# Fitting a nanobody to an acidic patch on a DUF3243 protein

How does a binder grip a surface crowded with negative charge? Carboxylates are comfortable in water, and covering them is costly unless they receive new partners. That is the problem posed by this site on a DUF3243 domain-containing protein from Clostridiales Family XVII. Incertae Sedis, where acidic and nonpolar residues mingle across helices and a loop.

Target sequence: MAKGVPGSFRDLKSRTAEKLRKGENDVPEDVVEMGNSMLNAGVEPKSPQDRVAKRMWKNSGPREKEALAGMVTRMAKDDNEKS

Starting nanobody (VHH) sequence: EVQLVESGGGLVQPGGSLRLSCAASGFFFGIYGMSWVRQAPGKGLEWIGRISYTGRTDYNPSLKSLVTISRDNSKNTLYLQMNSLRAEDTATYYCAKPVRRPGAPITRSDLQYWGQGTTVTVSS

The two are predicted to dock like this:
């Protein structure tokens, strides 16, 4: 698996949360890139949730992926604030 | 189609102030970091600064005291406030969405999307 390609949706969320903790400036853009890289690398879904996430991403256009990335970033931010 | 449209340029006296606007469309502006760059006649591209999706700014040190970048994500608009303008600030000003990891110094290949520009002339 190429370096920087998440192995699962859980892994993608974890990496997103870490980027936020580090104060990185382009986290939603990283989410788009990670989601696309998982599709391009053919990452196998490991759970029913991963299969749904992959199917949603695969069937999303660029604007939809941007919106999803914004939501994932917000979820990860909220998770960090609860800890 | 992605569009970035700058406005607000014109003729201004030395010492004056000017606020440039950039209207963004065709993409989800609110998740992207954005930049302002300028090009004086016969010169290379000069980076002015950037603003993150959360509003954090970083400026060219030589311009930091003269410029402020802001954004209004609800209006898909990027702003550049310029103060204490000088003749050397005469240039075409562009708003841009840079590539993910632009080089330093910035070049045209570092700009994924950029507008037509708005011209600012500072006349003594």
């Amino acid at each position: 698996m190429a370096k920087g390609v998440p192995g699962s949706f859980r892994d993608l969320k974890s990496r997103t949360a870490e980027k936020l903790r580090k104060g990185e400036n382009d986290v939603p853009e990283d989410v788009v890139e990670m989601g696309n890289s998982m599709l391009n690398a053919g990452v196998e879904p490991k759970s029913p949730q991963d299969r749904v996430a992959k199917r949603m991403w695969k069937n999303s256009g660029p604007r939809e992926k941007e919106a999803l990335a914004g939501m994932v970033t917000r979820m990860a931010k909220d998770d960090n604030e609860k800890s | 189609e992605v569009q970035l449209v700058e406005s607000g340029g014109g003729l201004v006296q030395p010492g004056g102030s000017l606020r440039l606007s950039c209207a963004a469309s065709g993409f989800f502006f609110g998740i992207y970091g954005m930049s302002w760059v300028r090009q004086a006649p016969g010169k290379g591209l000069e980076w002015i600064g950037r603003i993150s999706y959360t509003g954090r700014t970083d400026y060219n040190p030589s311009l930091k005291s003269l410029v402020t970048i802001s954004r209004d994500n609800s209006k898909n608009t990027l702003y550049l406030q310029m103060n204490s303008l000088r003749a050397e600030d005469t240039a075409t000003y562009y708003c841009a969405k840079p590539v993910r990891r632009p080089g330093a110094p910035i070049t045209r290949s570092d700009l994924q999307y950029w507008g037509q520009g708005t011209t600012v002339t500072v006349s003594s």

All structures and effects on binding described here come from computer prediction, not laboratory measurement. Numbering is sequential along each chain rather than by an antibody scheme, and residues belong to the binder unless marked as the target's.

All three binding loops start in contact. CDR1 lies against target Pro28, Glu29, Arg63, Glu66 and Ala67, CDR2 meets the target's loop, and CDR3 offers Lys97 and Arg100 to a cluster of acids. Each round mutates the template, the best design so far, which is initially the starting nanobody.

## Round 1: tyrosine 53 to phenylalanine, threonine 54 to aspartate, valine 99 to isoleucine

Problem: Does this variant hold the target more tightly in the model?

Solution: Seemingly not; its predicted grip stays similar, and the template stands. Tyr53 rests against target Asn25 and Pro28, while Phe53, lacking the hydroxyl, also reaches target Val27 and Thr73. Arg56 gains a hydrogen bond to the backbone of target Glu24. These additions bring no evident benefit, and positions 54 and 99 make no lasting contact.

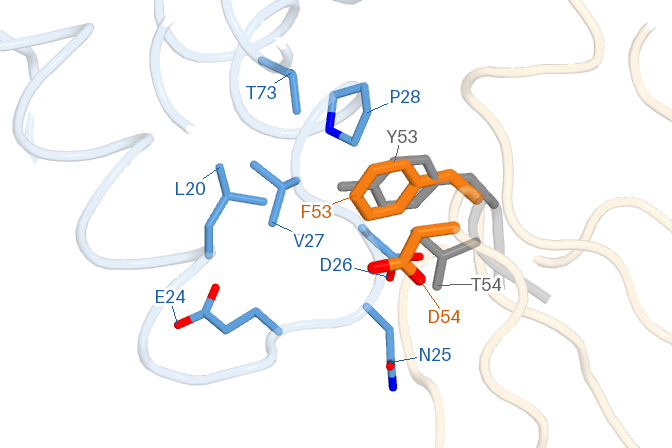
Tyrosine 53 to phenylalanine and threonine 54 to aspartate near target Asn25, Val27, Pro28 and Thr73, with old side chains gray, new ones orange and target residues blue. The close-ups each come from a single predicted structure, whose polar contacts are dashed; the description keeps to bonds found in a majority of the models.

## Round 2: phenylalanine 28 to isoleucine, valine 99 to isoleucine, aspartate 110 to asparagine

Problem: Are these mutations likely to make the binder stickier?

Solution: No, it is predicted to be less sticky. In the template, Phe28 lies against target Glu66 and Ala67, while Val99 and Asp110 have no steady target partner. The variant cannot be placed reliably, so contacts do not reveal the cause.

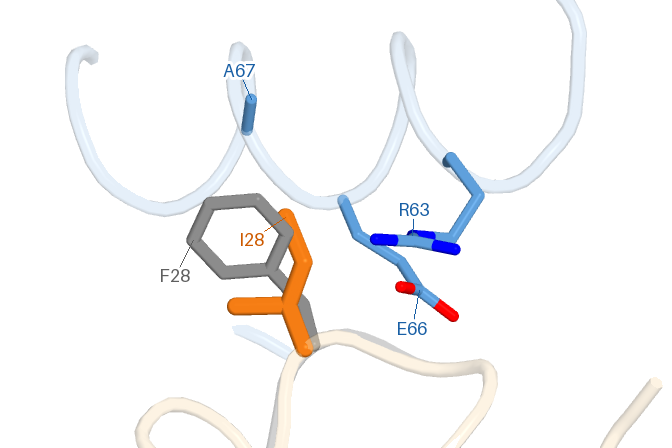
Phenylalanine 28 to isoleucine beside target Arg63, Glu66 and Ala67.

## Round 3: serine 52 to phenylalanine, arginine 56 to serine, arginine 100 to threonine

Problem: Will the target be bound less tightly after these mutations?

Solution: Yes, far less tightly, by prediction. Arg100 forms salt bridges with target Asp26, Asp30 and Glu33, Arg56 hydrogen-bonds to the backbone of target Gly23, and Ser52 touches target Asn25. No dependable complex emerges for the variant, but removing two positive charges plausibly weakens attraction to this acidic surface.

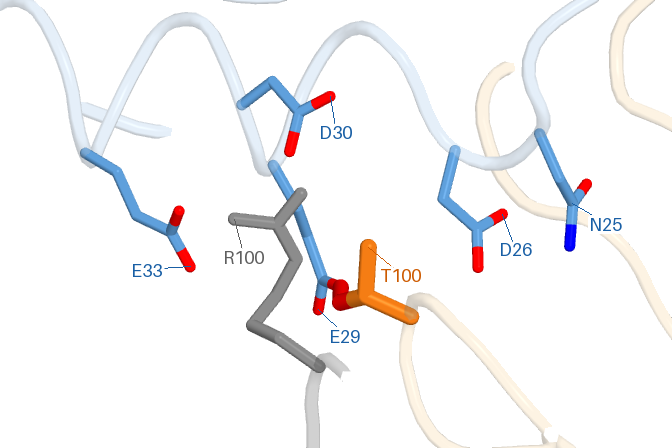
Arginine 100 to threonine near target Asp26, Glu29, Asp30 and Glu33.

## Round 4: phenylalanine 27 to aspartate, isoleucine 31 to glycine, serine 52 to histidine

Problem: Is this variant expected to be a stronger binder?

Solution: No, it is modelled as far weaker, with no clear binding position. In the template, Phe27 leans on target Arg63, and Ile31 on target Pro28 and Glu66. Aspartate and glycine may forfeit that packing, while histidine may crowd target Asn25.

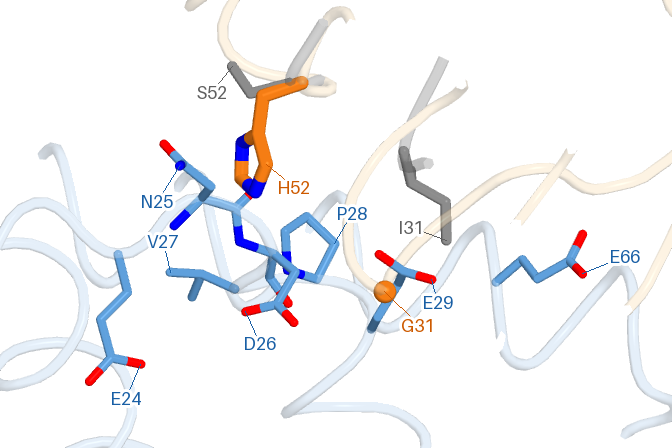
Isoleucine 31 to glycine and serine 52 to histidine, overlaid on the template's pose near target Asn25, Pro28 and Glu66.

## Round 5: phenylalanine 28 to aspartate, tyrosine 53 to leucine, arginine 56 to serine

Problem: Does this variant hold on more tightly?

Solution: Seemingly not; its computed grip loosens, and the binder shifts. Asp28 pairs with target Arg74, Leu53 meets target Leu20 and Lys77, and Ser56 loses the bond to target Gly23. Ile31 leaves target Glu66 for target Gly70, Thr73 and Arg74. Gly26 and Tyr32 lose their respective hydrogen bonds to target Arg63 and Glu66. The new salt bridge apparently cannot repay these losses.

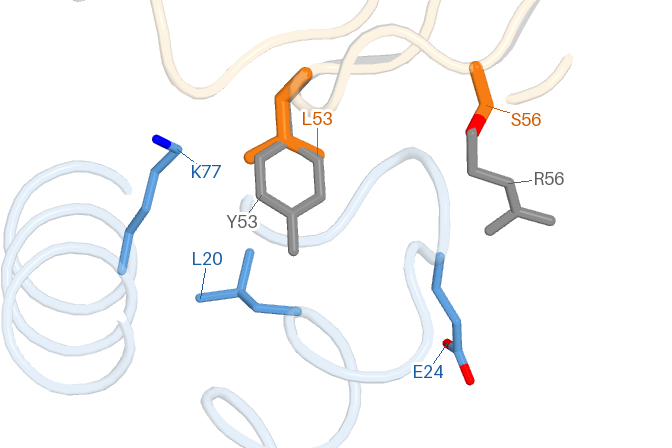
Tyrosine 53 to leucine and arginine 56 to serine near target Leu20, Glu24 and Lys77, with the old binder overlaid on the new pose.

## Round 6: isoleucine 31 to glutamate, tyrosine 53 to arginine, arginine 56 to leucine

Problem: Is this combination likely to make the binder stickier?

Solution: No, it is predicted to be much less sticky, and its placement is uncertain. Two residues that cover the nonpolar ring of target Pro28 become charged, and Glu31 may repel target Glu66. Leucine's side chain also cannot donate the hydrogen bond that Arg56 supplies.

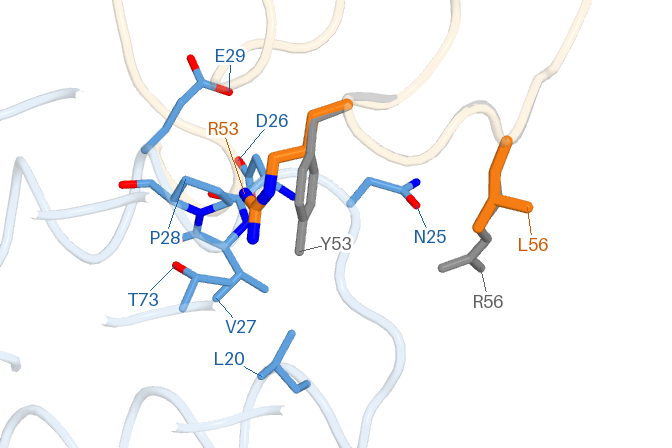
Tyrosine 53 to arginine and arginine 56 to leucine, overlaid on the template's pose near target Asn25, Pro28 and Thr73.

## Round 7: phenylalanine 28 to threonine, serine 52 to phenylalanine, arginine 100 to threonine

Problem: Will the target be held less tightly?

Solution: Yes, much less tightly in the model, which finds no convincing arrangement. Short, neutral threonine cannot reproduce the salt bridges of Arg100. Losing the ring beside target Ala67 and adding one beside target Asn25 may also contribute.

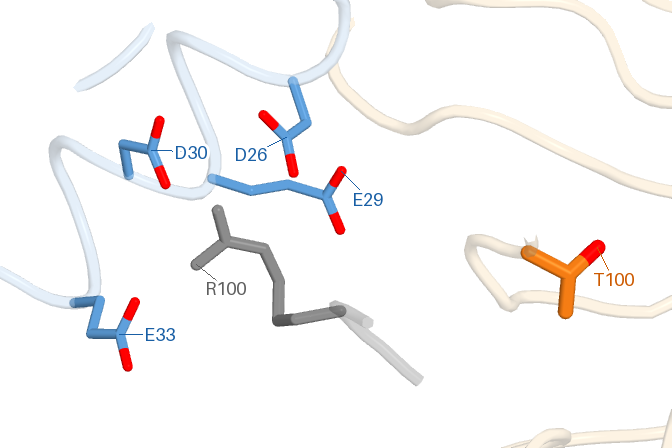
Arginine 100 to threonine, overlaid on the template's pose near target Asp26, Glu29, Asp30 and Glu33.

## Round 8: glycine 26 to tyrosine, glycine 33 to glutamate, arginine 56 to serine

Problem: Is this variant a stronger binder?

Solution: No, it is predicted to be weaker, and its contacts are unresolved. The template's Gly26 bonds through its backbone to target Arg63, and Gly33 grazes target Glu29. Tyrosine could strain that backbone, Glu33 could set acid against acid, and Ser56 is probably too short to reach target Gly23.

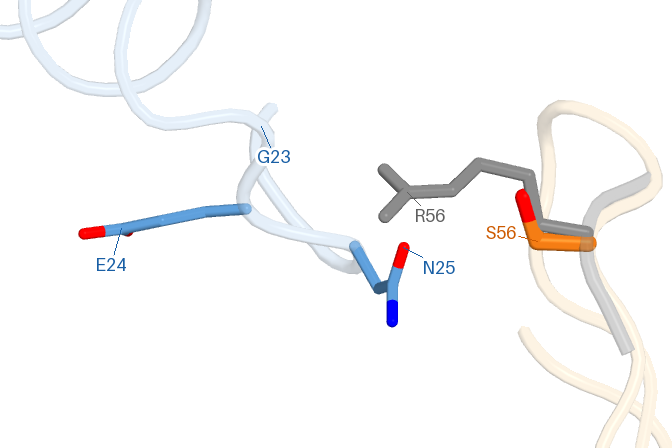
Arginine 56 to serine beside target Gly23, Glu24 and Asn25.

## Round 9: phenylalanine 28 to tyrosine, isoleucine 31 to phenylalanine, arginine 101 to glutamate

Problem: Are these mutations likely to add stickiness?

Solution: No, the binder is expected to be far less sticky, and it lacks a trustworthy pose. Larger side chains at 28 and 31 may crowd target Glu66. Arg101 has no steady target contact, but reversing its charge could repel the acidic site from a distance.

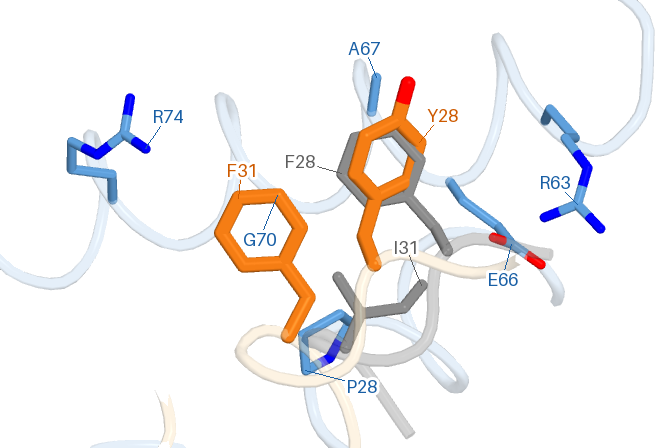
Isoleucine 31 to phenylalanine and phenylalanine 28 to tyrosine near target Pro28, Glu66 and Ala67.

## Round 10: glycine 30 to serine, valine 99 to isoleucine, arginine 100 to lysine

Problem: Does this variant grip the target more tightly?

Solution: Seemingly not; its modelled grip stays similar, so the template is unchanged. Lys100 keeps the salt bridges to target Asp30 and Glu33, though it only packs against target Asp26. Positions 30 and 99 still make no steady contact. A long, positive side chain appears sufficient at 100.

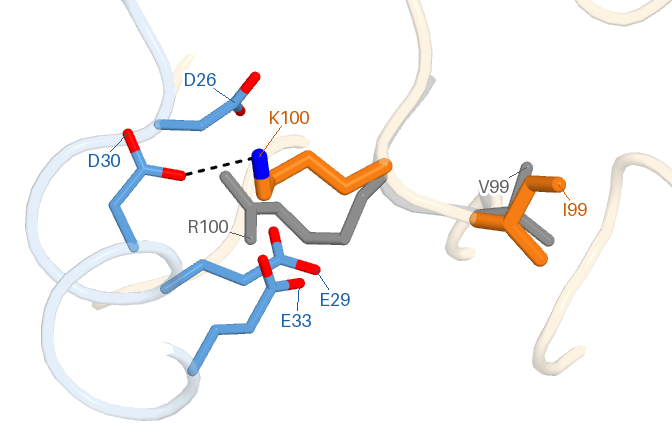
Arginine 100 to lysine and valine 99 to isoleucine, with target Asp26, Glu29, Asp30 and Glu33.

## Round 11: arginine 56 to lysine, arginine 100 to threonine, glutamine 112 to glutamate

Problem: Is this set likely to make the binder stickier?

Solution: No, it is computed to be far less sticky, with no reliable placement. Lys56 preserves its charge, but Thr100 removes one facing the target's acids, and Glu112 adds a negative charge outside the template's interface. The contrast with round 10 suggests that charge at 100 matters, without isolating it.

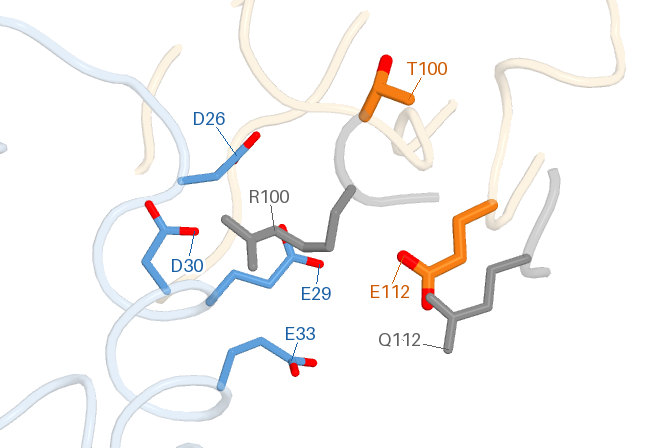
Arginine 100 to threonine and glutamine 112 to glutamate, with target Asp26, Glu29, Asp30 and Glu33.

## Round 12: phenylalanine 27 to isoleucine, phenylalanine 28 to isoleucine, threonine 54 to aspartate

Problem: Will the target be bound less tightly after these mutations?

Solution: No, more tightly by prediction, and this variant becomes the template. Ile27 only brushes target Arg63 and Glu66. Ile28 loses target Ala67 but keeps its packing and backbone hydrogen bond with target Glu66. Asp54 finds no steady partner.

Elsewhere, Arg56 gains a bond to the backbone of target Glu24, Arg100 settles against target Asp26, and Ser52 eases away from target Asn25. Smaller CDR1 side chains may let the other loops seat better, although the local contacts do not explain the gain.

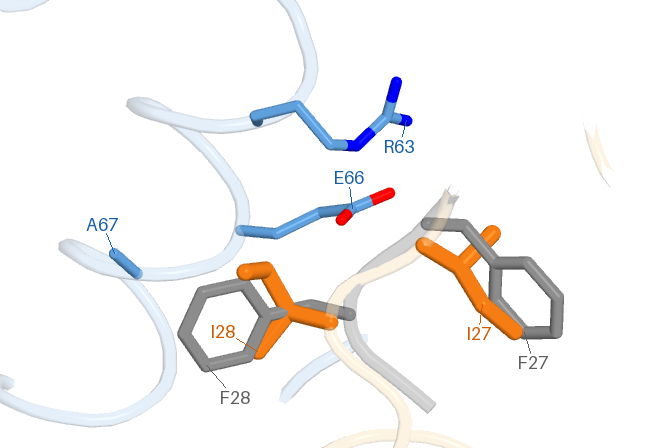
Phenylalanines 27 and 28 to isoleucine beside target Arg63, Glu66 and Ala67.

## Round 13: isoleucine 27 to phenylalanine, arginine 56 to serine, valine 99 to isoleucine

Problem: Is this variant a stronger binder than the new template?

Solution: No, it is predicted to be far weaker. Arg56 hydrogen-bonds to target Asn25 and the backbone of target Gly23 and Glu24, and Ser56 keeps none of these bonds. Contacts at 27 and 99 are unchanged, so losing arginine's reach and hydrogen-bond donors is the likeliest cause.

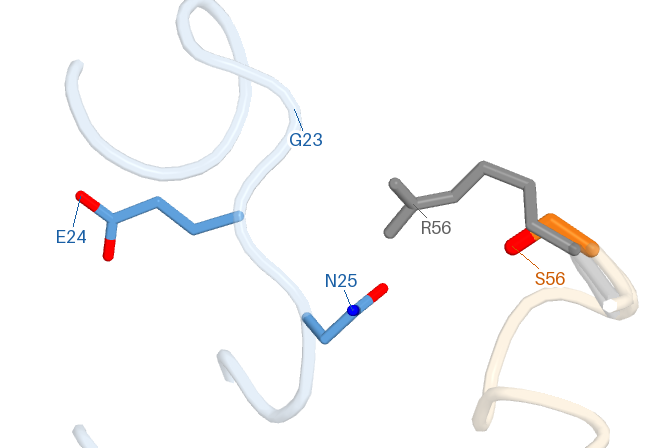
Arginine 56 to serine near target Gly23, Glu24 and Asn25.

## Round 14: isoleucine 27 to phenylalanine, tyrosine 32 to phenylalanine, arginine 100 to threonine

Problem: Does this variant hold the target more tightly?

Solution: Seemingly not; its predicted grip loosens sharply, and its position is unclear. Phe32 lacks the hydroxyl with which tyrosine can bond to target Glu66, and Thr100 cannot form a salt bridge with target Asp30. Either loss could matter more than replacing the lightly engaged Ile27.

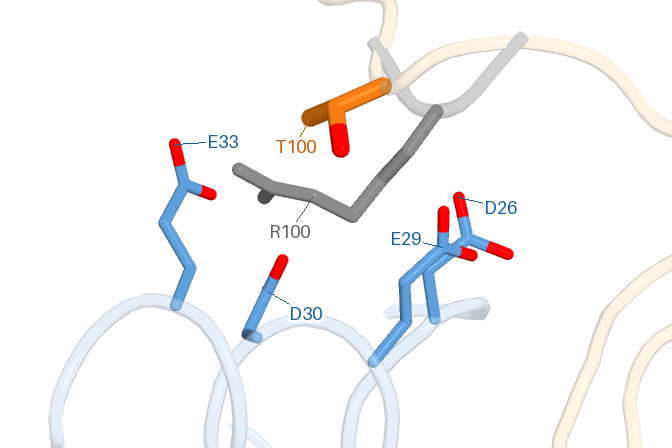
Arginine 100 to threonine beside target Asp26, Glu29, Asp30 and Glu33.

## Round 15: isoleucine 27 to phenylalanine, isoleucine 28 to phenylalanine, valine 99 to isoleucine

Problem: Are these mutations likely to make the binder stickier?

Solution: No, it is modelled as less sticky. Phe28 regains target Ala67, but Phe27 merely skims target Glu66, and Arg100 stops packing against target Glu33. Together with round 12, this suggests that the isoleucine pair fits better, although Ile99 could share the blame.

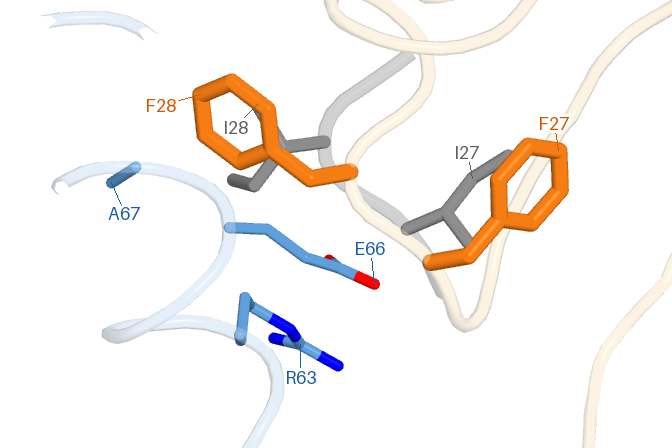
Isoleucines 27 and 28 to phenylalanine beside target Arg63, Glu66 and Ala67.

## Round 16: glycine 30 to serine, serine 52 to threonine, tyrosine 53 to phenylalanine

Problem: Will the target be held less tightly after these mutations?

Solution: No, more tightly in the model, and this variant becomes the template. Where Ser52 hardly reaches target Asn25, Thr52 rests against it, plausibly thanks to its extra methyl group. Phe53 keeps the contacts that Tyr53 makes with target Asn25, Val27, Pro28 and Thr73, and Ser30 makes no steady contact. No single mutation can claim the gain.

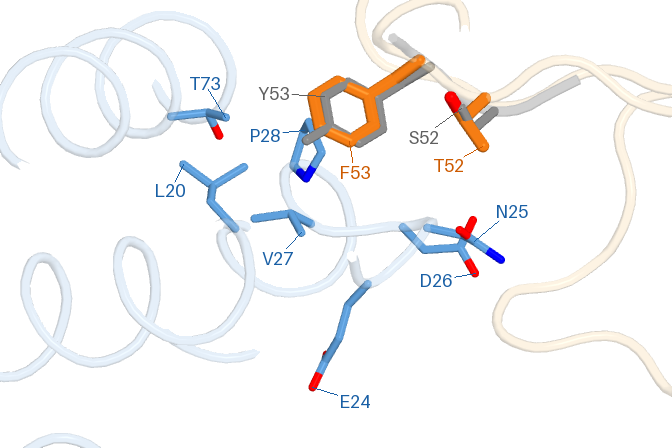
Tyrosine 53 to phenylalanine and serine 52 to threonine near target Asn25, Val27, Pro28 and Thr73.

## Round 17: glycine 26 to glutamine, threonine 52 to alanine, arginine 56 to leucine

Problem: Is this variant a stronger binder?

Solution: No, it is predicted to be far weaker, and the template stands. Gln26 still grazes target Arg63, and Ala52 still meets target Asn25. Leu56, however, only brushes target Gly23, and Arg101 loses a backbone hydrogen bond to target Asp26. Losing the hydrogen bonds from Arg56 to the target's loop again seems the best explanation.

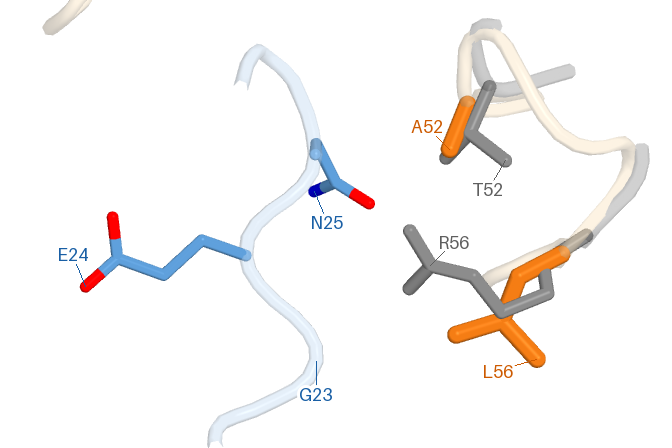
Arginine 56 to leucine and threonine 52 to alanine near target Gly23, Glu24 and Asn25.

## What this target wants from a binder

The best design comes from round 16 and carries Ile27, Ile28, Ser30, Thr52, Phe53 and Asp54. It is predicted to bind far better than the start, with moderate confidence in its interface.

Final sequence: EVQLVESGGGLVQPGGSLRLSCAASGIIFSIYGMSWVRQAPGKGLEWIGRITFDGRTDYNPSLKSLVTISRDNSKNTLYLQMNSLRAEDTATYYCAKPVRRPGAPITRSDLQYWGQGTTVTVSS

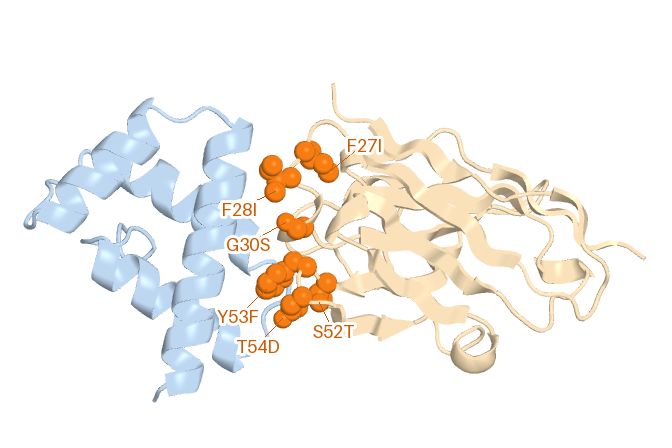
The final complex, with the target pale blue, the binder pale orange and side chains that differ from the start as orange spheres.

The predictions favor long, positive side chains facing the target's acids: arginine or lysine at 100 for target Asp30 and Glu33, supported by Arg101 and by Lys97, which pairs with target Glu29 but is never varied. They also favor arginine at 56, donating hydrogen bonds to the target's loop.

Around these anchors, they favor modestly sized packing groups: isoleucines at 27, 28 and 31, a small residue such as threonine at 52, and an aromatic ring at 53 over target Pro28. Tyr32 adds a hydrogen bond to target Glu66.

They disfavor combinations that replace Arg56, neutralize position 100, put a ring at 52 or add acids at 31, 33 or 101. Because every round changes several residues together, each preference remains an inference, best supported at positions 56 and 100.